Design review of a helical minibinder against a Bacteroidota nitroreductase

The target was a nitroreductase from Bacteroidota, possibly one domain of a larger protein. Its site comprised a hydrophobic N-terminal helix, the loop that follows, and a nearby patch of strand and turn. All structures were computed, and every change in binding reflects a model's prediction of the interface, not a measurement.

Target sequence: MKSFFFQLIICFTFLTSFAQDIILVEPQKTGGLPLMETLAKRETNRNFTQDTLTNQQLSNLLWAAVGINRPNGKRTAPTARNAQEIDLYVFMENGVYLYLPVSHTLKLVVPGDKRSVALKQEGFTDCPLVLLFVANYDKMEKFAESDREFYGAVDAGYISQNVYLFCASESLATCAIGMIYRHEIKELLKINGKPILAQIVGIKEL

Starting binder sequence: SMEEMRARSSKLHAELAELKAEAFEVIDELIELDEKGDGDNEEEMEEKEAELVKLMEQILEVMAEIMALVAALNQ

The predicted pose of the binder on its target:
Amino acid sequence: MKSFFFQLIICFTFLTSFAQDIILVEPQKTGGLPLMETLAKRETNRNFTQDTLTNQQLSNLLWAAVGINRPNGKRTAPTARNAQEIDLYVFMENGVYLYLPVSHTLKLVVPGDKRSVALKQEGFTDCPLVLLFVANYDKMEKFAESDREFYGAVDAGYISQNVYLFCASESLATCAIGMIYRHEIKELLKINGKPILAQIVGIKEL
Amino acid sequence: SMEEMRARSSKLHAELAELKAEAFEVIDELIELDEKGDGDNEEEMEEKEAELVKLMEQILEVMAEIMALVAALNQ
Repeated sequence: MKSFFFQLIICFTFLTSFAQDIILVEPQKTGGLPLMETLAKRETNRNFTQDTLTNQQLSNLLWAAVGINRPNGKRTAPTARNAQEIDLYVFMENGVYLYLPVSHTLKLVVPGDKRSVALKQEGFTDCPLVLLFVANYDKMEKFAESDREFYGAVDAGYISQNVYLFCASESLATCAIGMIYRHEIKELLKINGKPILAQIVGIKEL
Repeated sequence: SMEEMRARSSKLHAELAELKAEAFEVIDELIELDEKGDGDNEEEMEEKEAELVKLMEQILEVMAEIMALVAALNQ
């Protein structure tokens, strides 16, 4: 009796600890602030609450960052030679996900909270949402090796600025972070490429 | 359609959250019954244990349906 009761609780706790692939709700592709007003509000903001984004906010953010916005599969952010080489990883309390623009889904890559594995700066490991931009060199085979790092960095910058503008329009806090554990990230995610830049997103603390 | 599949996924995730919340309530009740420990509650504990098992089965079914839907979207 006591054994079965405890076994059930243990099994349930184990069951509910599994993170799953996420199908994002449909992004809202209209609204927000006018562009010039958004640019005027754009800022780095390192002050966030422990609140998470809503499912709708998360969907809109990821689409704005690097979503597909045309029938031909091109994205909101440009890339050199349309390589589309920047993979967007999403670190949350329950796992690390890869954003898949074609299906608008989050594919689970690593279960569990890995935010402290990615970020060197202690003040940011508690942010509910950490984005990571990774140049995938498998998508850059036609580039000279010396160009891959340069164009990867430039192309990640376009995505990062889309995030800054989205957050300014939606009154969210965001900060790009260059101090990241690149070797540890590569081992964690088993990637052929370069982790370029992280970016936190959270609810503003006012 | 894609829109219909996303709407279905949203409903499944909402259902999963509700099932998890219900299961946690049942667990809280089981903990309270165990802490009282007065033997007269064995039937009530058995009923709550069966309820928890049923909720866990429903959670597994919803999780499997979500996985199937994701696989369909990624083909």

The target's helix presented residues such as Phe5, Leu8, Phe12 and Leu15, its loop included Phe18 through Glu26, and the patch included Ser103 through Thr105. The binder had two helices and began without a reliable pose. Each candidate mutated the best binder so far, called the incumbent.

The first candidate made Val53Gly in the binder's second helix, where no contacts could yet be assigned. It was predicted to bind more weakly and was dropped. The pose remained uncertain, so contacts offered no explanation, though glycine may have destabilized the helix.

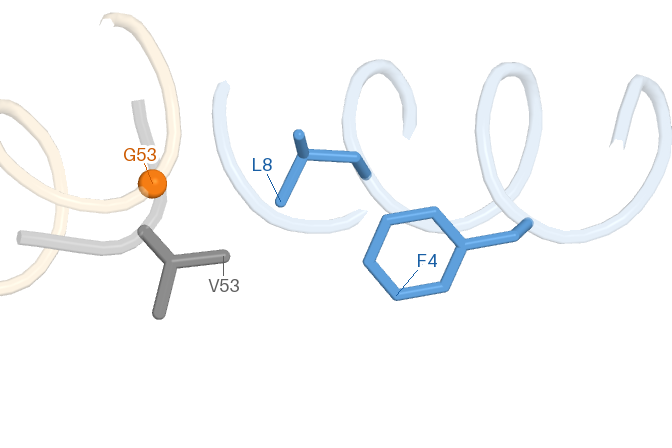
Val53Gly near target Phe4 and Leu8, with the old side chain gray, the new one orange and target residues blue. In every panel, a dashed line is a polar contact in that particular model; a bond that most other predictions lack is treated as absent in the text.

His13Asn and Asn74His came next, one in each helix and neither with known contacts. The pair was predicted to bind more tightly and became the incumbent. A credible pose emerged, in which His74 hydrogen-bonded to target Thr105 while Asn13 made no consistent contact. The bond may have helped locate the binder, but neither mutation was tested alone.

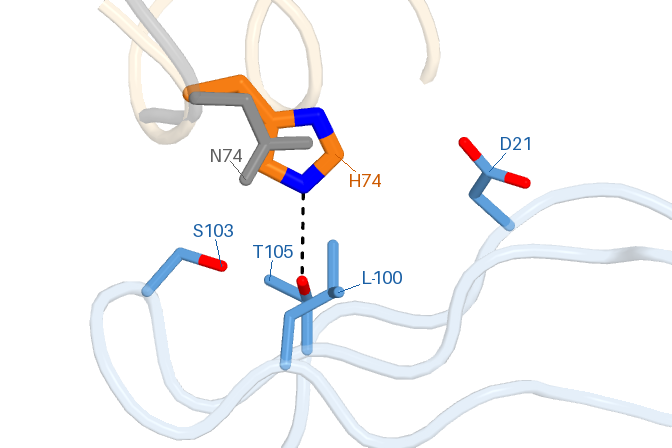
Asn74His with target Asp21, Leu100, Ser103 and Thr105.

Leu60Met and Leu73Ile changed second-helix residues that lay against target Leu15 and Ile23, respectively. Tighter binding was predicted, and both were kept. Each new side chain retained its predecessor's partner, so any benefit probably came from a subtle change in hydrophobic fit at one position or both.

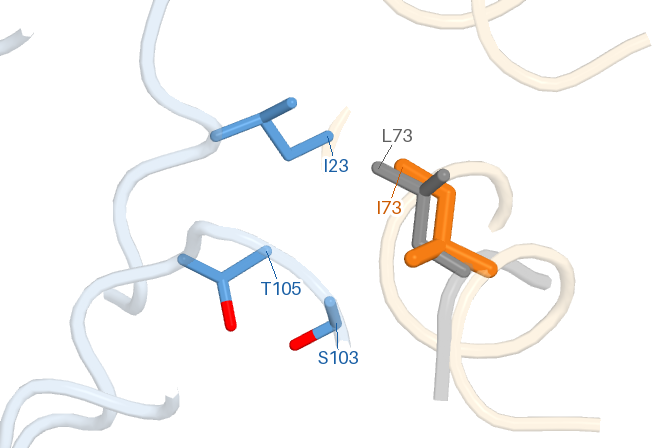
Leu73Ile with target Ile23, Ser103 and Thr105.

Ser9Asp replaced a first-helix serine resting on target Ile23. Predicted binding was essentially unchanged, and the incumbent stayed. Aspartate still met Ile23, while binder His74 lost a hydrogen bond to target Ser103. The position seemed to tolerate a charge without profiting from it.

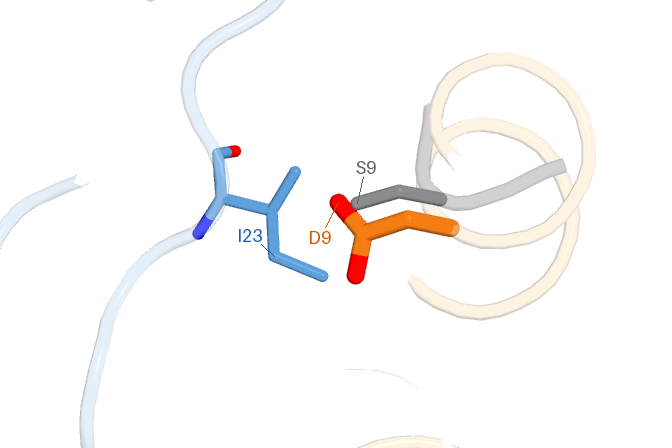
Ser9Asp beside target Ile23.

Met56Arg and Val70Ala altered the second helix, where Met56 touched target Cys11, Phe12 and Leu15, and Val70 touched target Asp21 and Ile23. This candidate was predicted to bind far more weakly and was rejected. The model could no longer place it reliably. A charge against the greasy target helix, reduced packing against the loop, or both could have been responsible.

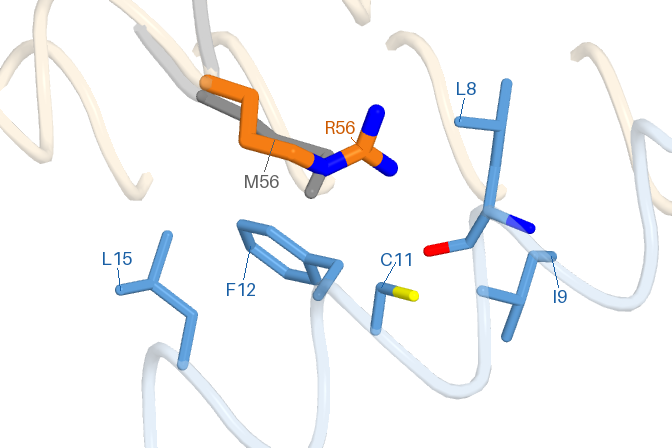
Met56Arg, overlaid on the earlier design's pose, with target Leu8, Ile9, Cys11, Phe12 and Leu15.

Met56Trp then changed that methionine alone, at its contact with target Cys11, Phe12 and Leu15. The prediction was for much weaker binding, so methionine remained. Again there was no dependable pose. Hydrophobicity alone was apparently insufficient, and a rigid indole probably could not fit where a slender, flexible chain had.

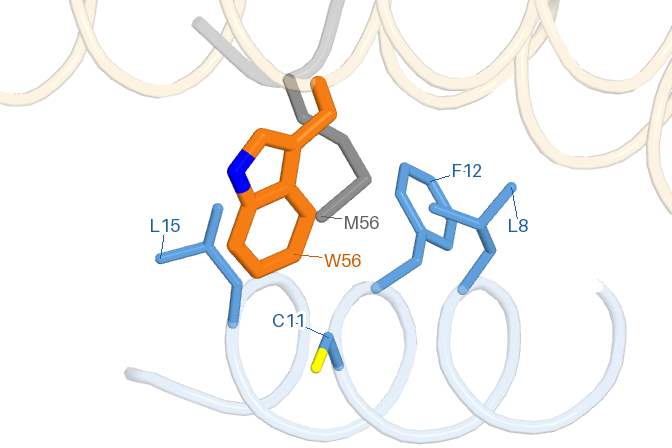
Met56Trp with target Leu8, Cys11, Phe12 and Leu15.

Ile73Arg replaced the residue near the binder's C-terminus that leaned on target Ile23. It was predicted to bind far more weakly and was discarded. No clear pose survived. Since leucine and isoleucine had both been accommodated, this position likely needed a compact nonpolar partner for Ile23, a role ill suited to a long, charged chain.

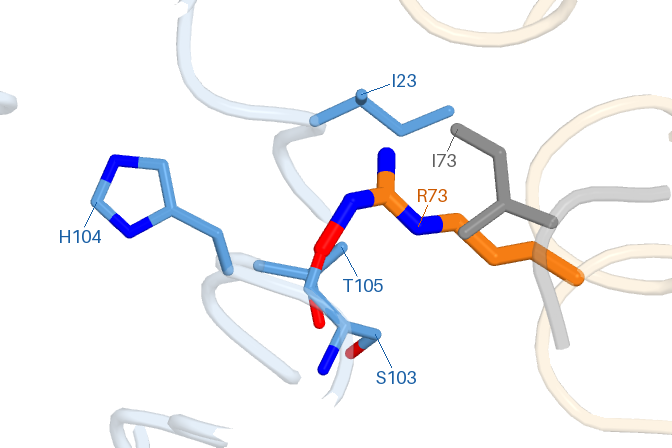
Ile73Arg with target Ile23, Ser103, His104 and Thr105.

Arg6Ala and Leu30Ile both fell in the first helix. Arg6 had hydrogen-bonded to the backbone of target Leu24, Ser103 and His104 and formed a salt bridge with Glu26, while Leu30 touched target Phe5. The model predicted weaker binding, and neither was retained. Ile30 kept its contact, but Ala6 only grazed target Ile23, Leu24 and Glu26. Binder His74 also lost its hydrogen bonds, and binder Glu3 came close to the like-charged target Glu26. Removing arginine's polar network was the likelier cause, although it was not isolated.

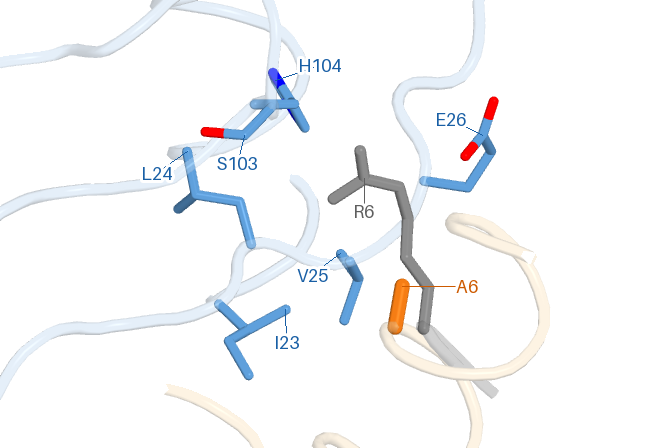
Arg6Ala with target Ile23, Leu24, Val25, Glu26, Ser103 and His104.

Phe24Trp enlarged a first-helix aromatic that sat against target Phe12. This candidate was predicted to bind more tightly and took over as incumbent. Tryptophan kept that contact, and binder Ile66 gained one with target Gln20. The broader ring plausibly covered Phe12 better, with room available here that position 56 seemed to lack.

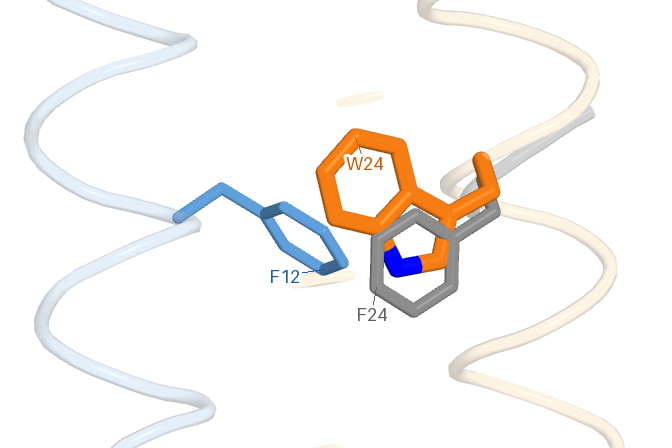
Phe24Trp beside target Phe12.

Met5Ile, Ser9Asp and Glu25Gln were combined in the first helix, where only Ser9 had a regular partner, target Ile23. Predicted binding tightened, and all three were carried forward. Ile5 brushed Ile23, Asp9 stayed against it, and Gln25 made no lasting contact. Farther away, binder Ile73 reached target Thr105 and His74 hydrogen-bonded to target Asp21, while Ile66 left Gln20. A small reseating may explain the gain. Ser9Asp had been neutral in an earlier background, but credit could not be assigned within this group.

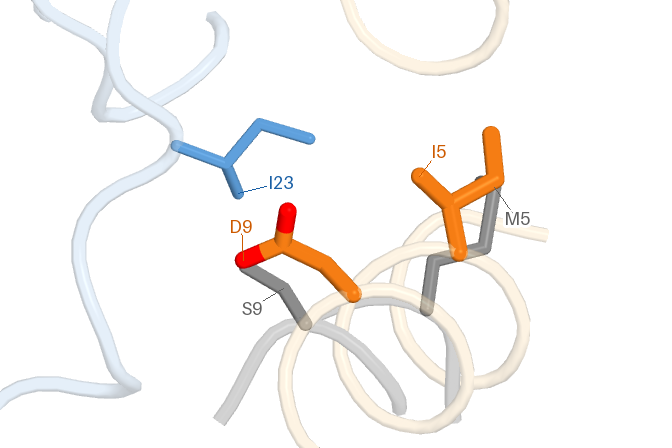
Ser9Asp and Met5Ile beside target Ile23.

Ile5Val and Met56Thr shortened a residue that skimmed target Ile23 and the methionine that met target Cys11, Phe12 and Leu15. The pair was predicted to bind more weakly and was set aside. Val5 behaved much like isoleucine, but Thr56 reached only Phe12, and binder Ile59 and Met63 lost target Leu15. New contacts with target Phe12 and Thr16 apparently did not compensate. Threonine was probably too short and polar, consistent with a position that needed both reach and a close nonpolar fit.

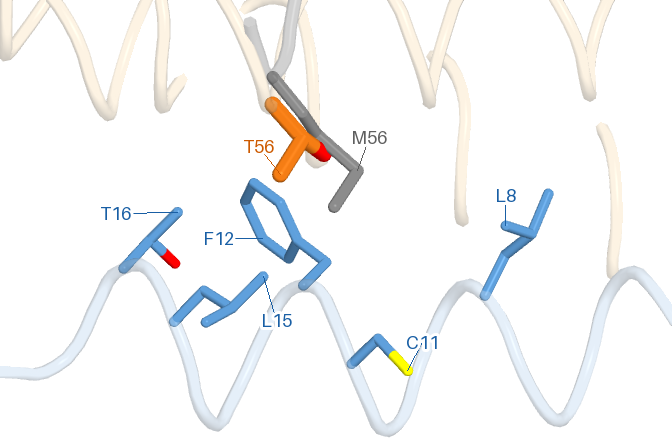
Met56Thr with target Leu8, Cys11, Phe12, Leu15 and Thr16.

Ala72Glu changed a second-helix residue with no stable target contact. Predicted binding held about level, and the mutation was not adopted. Glutamate also found no partner, presumably facing solvent, and a new contact between binder Leu69 and target Ile23 brought no evident benefit.

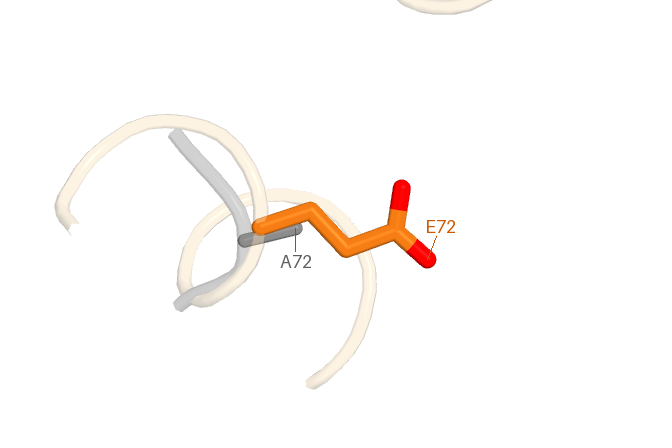
Ala72Glu, with no target residue near enough to be drawn.

Met2Phe, Ile59Leu and Met63Leu spanned both helices. Met2 had grazed target Ser103, Ile59 had touched target Phe12 and Leu15, and Met63 had touched Leu15 and Phe18. Weaker binding was predicted, leaving the incumbent in place. Phe2 sat more fully against Ser103, Leu59 kept its partners, and binder Asp34 gained a salt bridge to target Lys2. However, Leu63 no longer reached Phe18, and binder His74 left target Lys107. Losing methionine's reach was one possible cause among several.

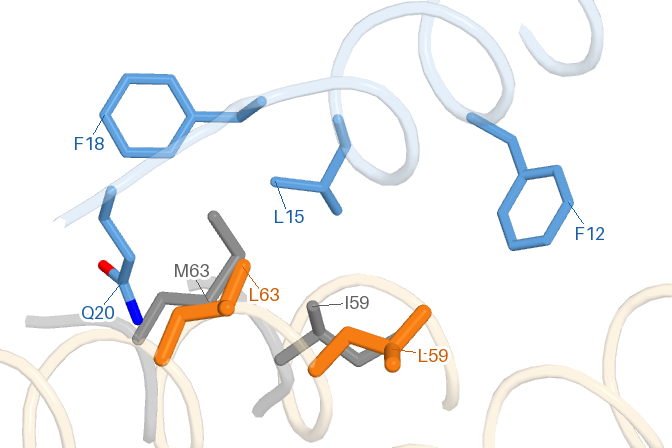
Met63Leu and Ile59Leu with target Phe12, Leu15, Phe18 and Gln20.

Ala23Gly removed a first-helix methyl group that pressed on target Phe12. The candidate was predicted to bind more tightly and became the incumbent. Glycine scarcely met Phe12, but binder Leu52 now did, Trp24 reached target Thr13, and Lys20 hydrogen-bonded to the backbone of target Thr16. Binder His74 lost its contact with target Lys107. The freed space may have let the target helix settle closer, outweighing glycine's usual cost in a helix.

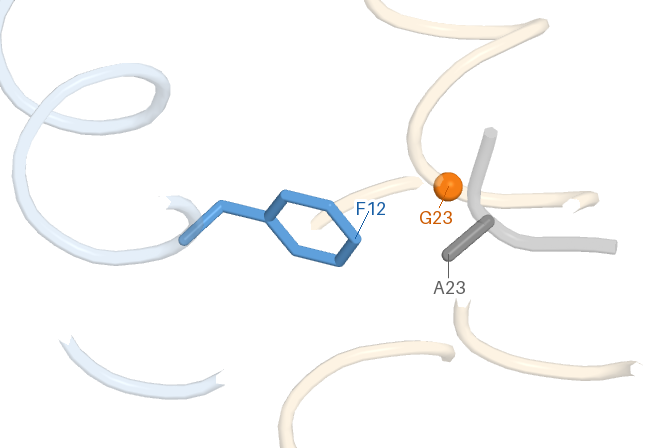
Ala23Gly beside target Phe12.

Ile31Leu, Glu65Gln and Ile66Lys followed. Ile31 in the first helix had lightly touched target Ile9, while in the second Glu65 had no steady partner and Ile66 skimmed target Gln20. The model predicted tighter binding, and all three were kept. Leu31 made fuller contact with Ile9, Gln65 remained unengaged, and Lys66 still only skimmed Gln20. Binder His74 lost its hydrogen bond to target Thr105. Leucine's fit was the most visible explanation, though the altered surface charge could also have contributed.

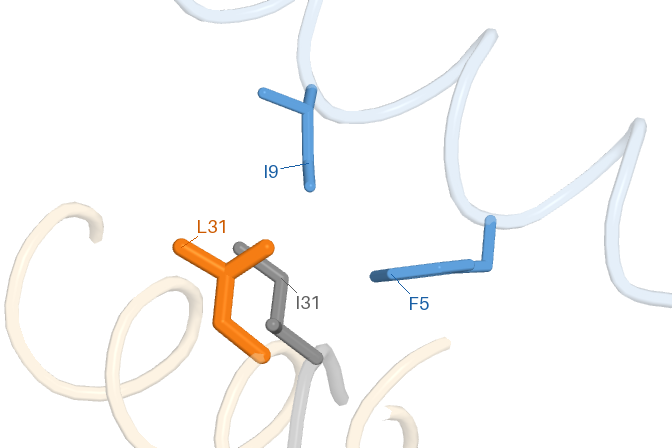
Ile31Leu with target Phe5 and Ile9.

Arg6Tyr and Asp34Ser changed opposite ends of the first helix. Arg6 had bonded to the backbone of target Leu24 and Ser103, touched Val25 and paired with Glu26, while Asp34 rested on target Phe5. This candidate was predicted to bind more weakly and was rejected. Ser34 kept its contact, and Tyr6 lay against target Ile23 and Glu26 without the hydrogen bonds or salt bridge. Together with the alanine candidate, this suggested that bulk could not replace arginine's chemistry, although both carried a second mutation.

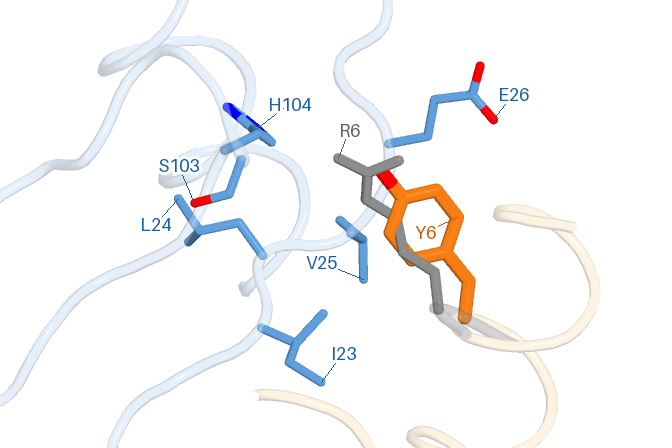
Arg6Tyr with target Ile23, Leu24, Val25, Glu26, Ser103 and His104.

The best design overall was the incumbent completed by Ile31Leu, Glu65Gln and Ile66Lys. It also carried Met5Ile, Ser9Asp, His13Asn, Ala23Gly, Phe24Trp, Glu25Gln, Leu60Met, Leu73Ile and Asn74His. It was predicted to bind far more tightly than the start, with a confidently modelled interface.

Final binder sequence: SMEEIRARDSKLNAELAELKAEGWQVIDELLELDEKGDGDNEEEMEEKEAELVKLMEQIMEVMAQKMALVAAIHQ

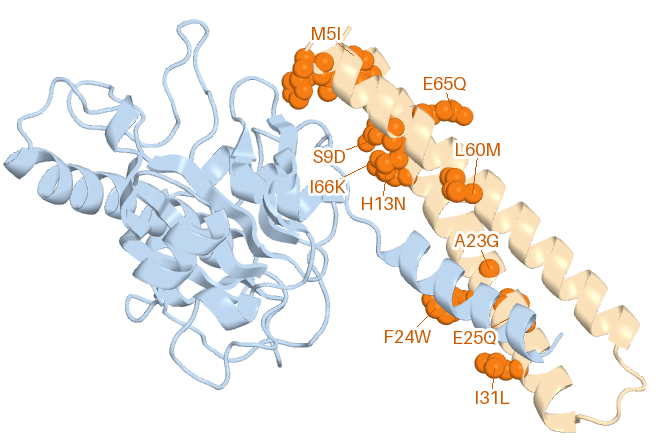
The whole final complex, with the target pale blue, the binder pale orange and side chains that differ from the start shown as orange spheres.

The predictions favored a fitted, largely hydrophobic face along the target's N-terminal helix. Binder Leu30 and Met45 covered target Phe5, Leu52 and Val53 covered Leu8, and Ile27 and Leu31 covered Ile9. Around target Phe12 and Leu15, the preferred arrangement was tryptophan at binder position 24, glycine at 23 and flexible methionine at 56, supported by Ile59, Met60 and Met63. Along the target's loop, the predictions favored nonpolar Val70 and Ile73 against Ile23, and arginine at binder position 6 to engage Glu26 and nearby backbone. Binder His74 seemed less essential, since its bonds came and went. The changes to avoid, on these predictions, were arginine at 73, glycine at 53 and a bulky ring at 56, and probably also a charged or short residue at 56 or any loss of Arg6.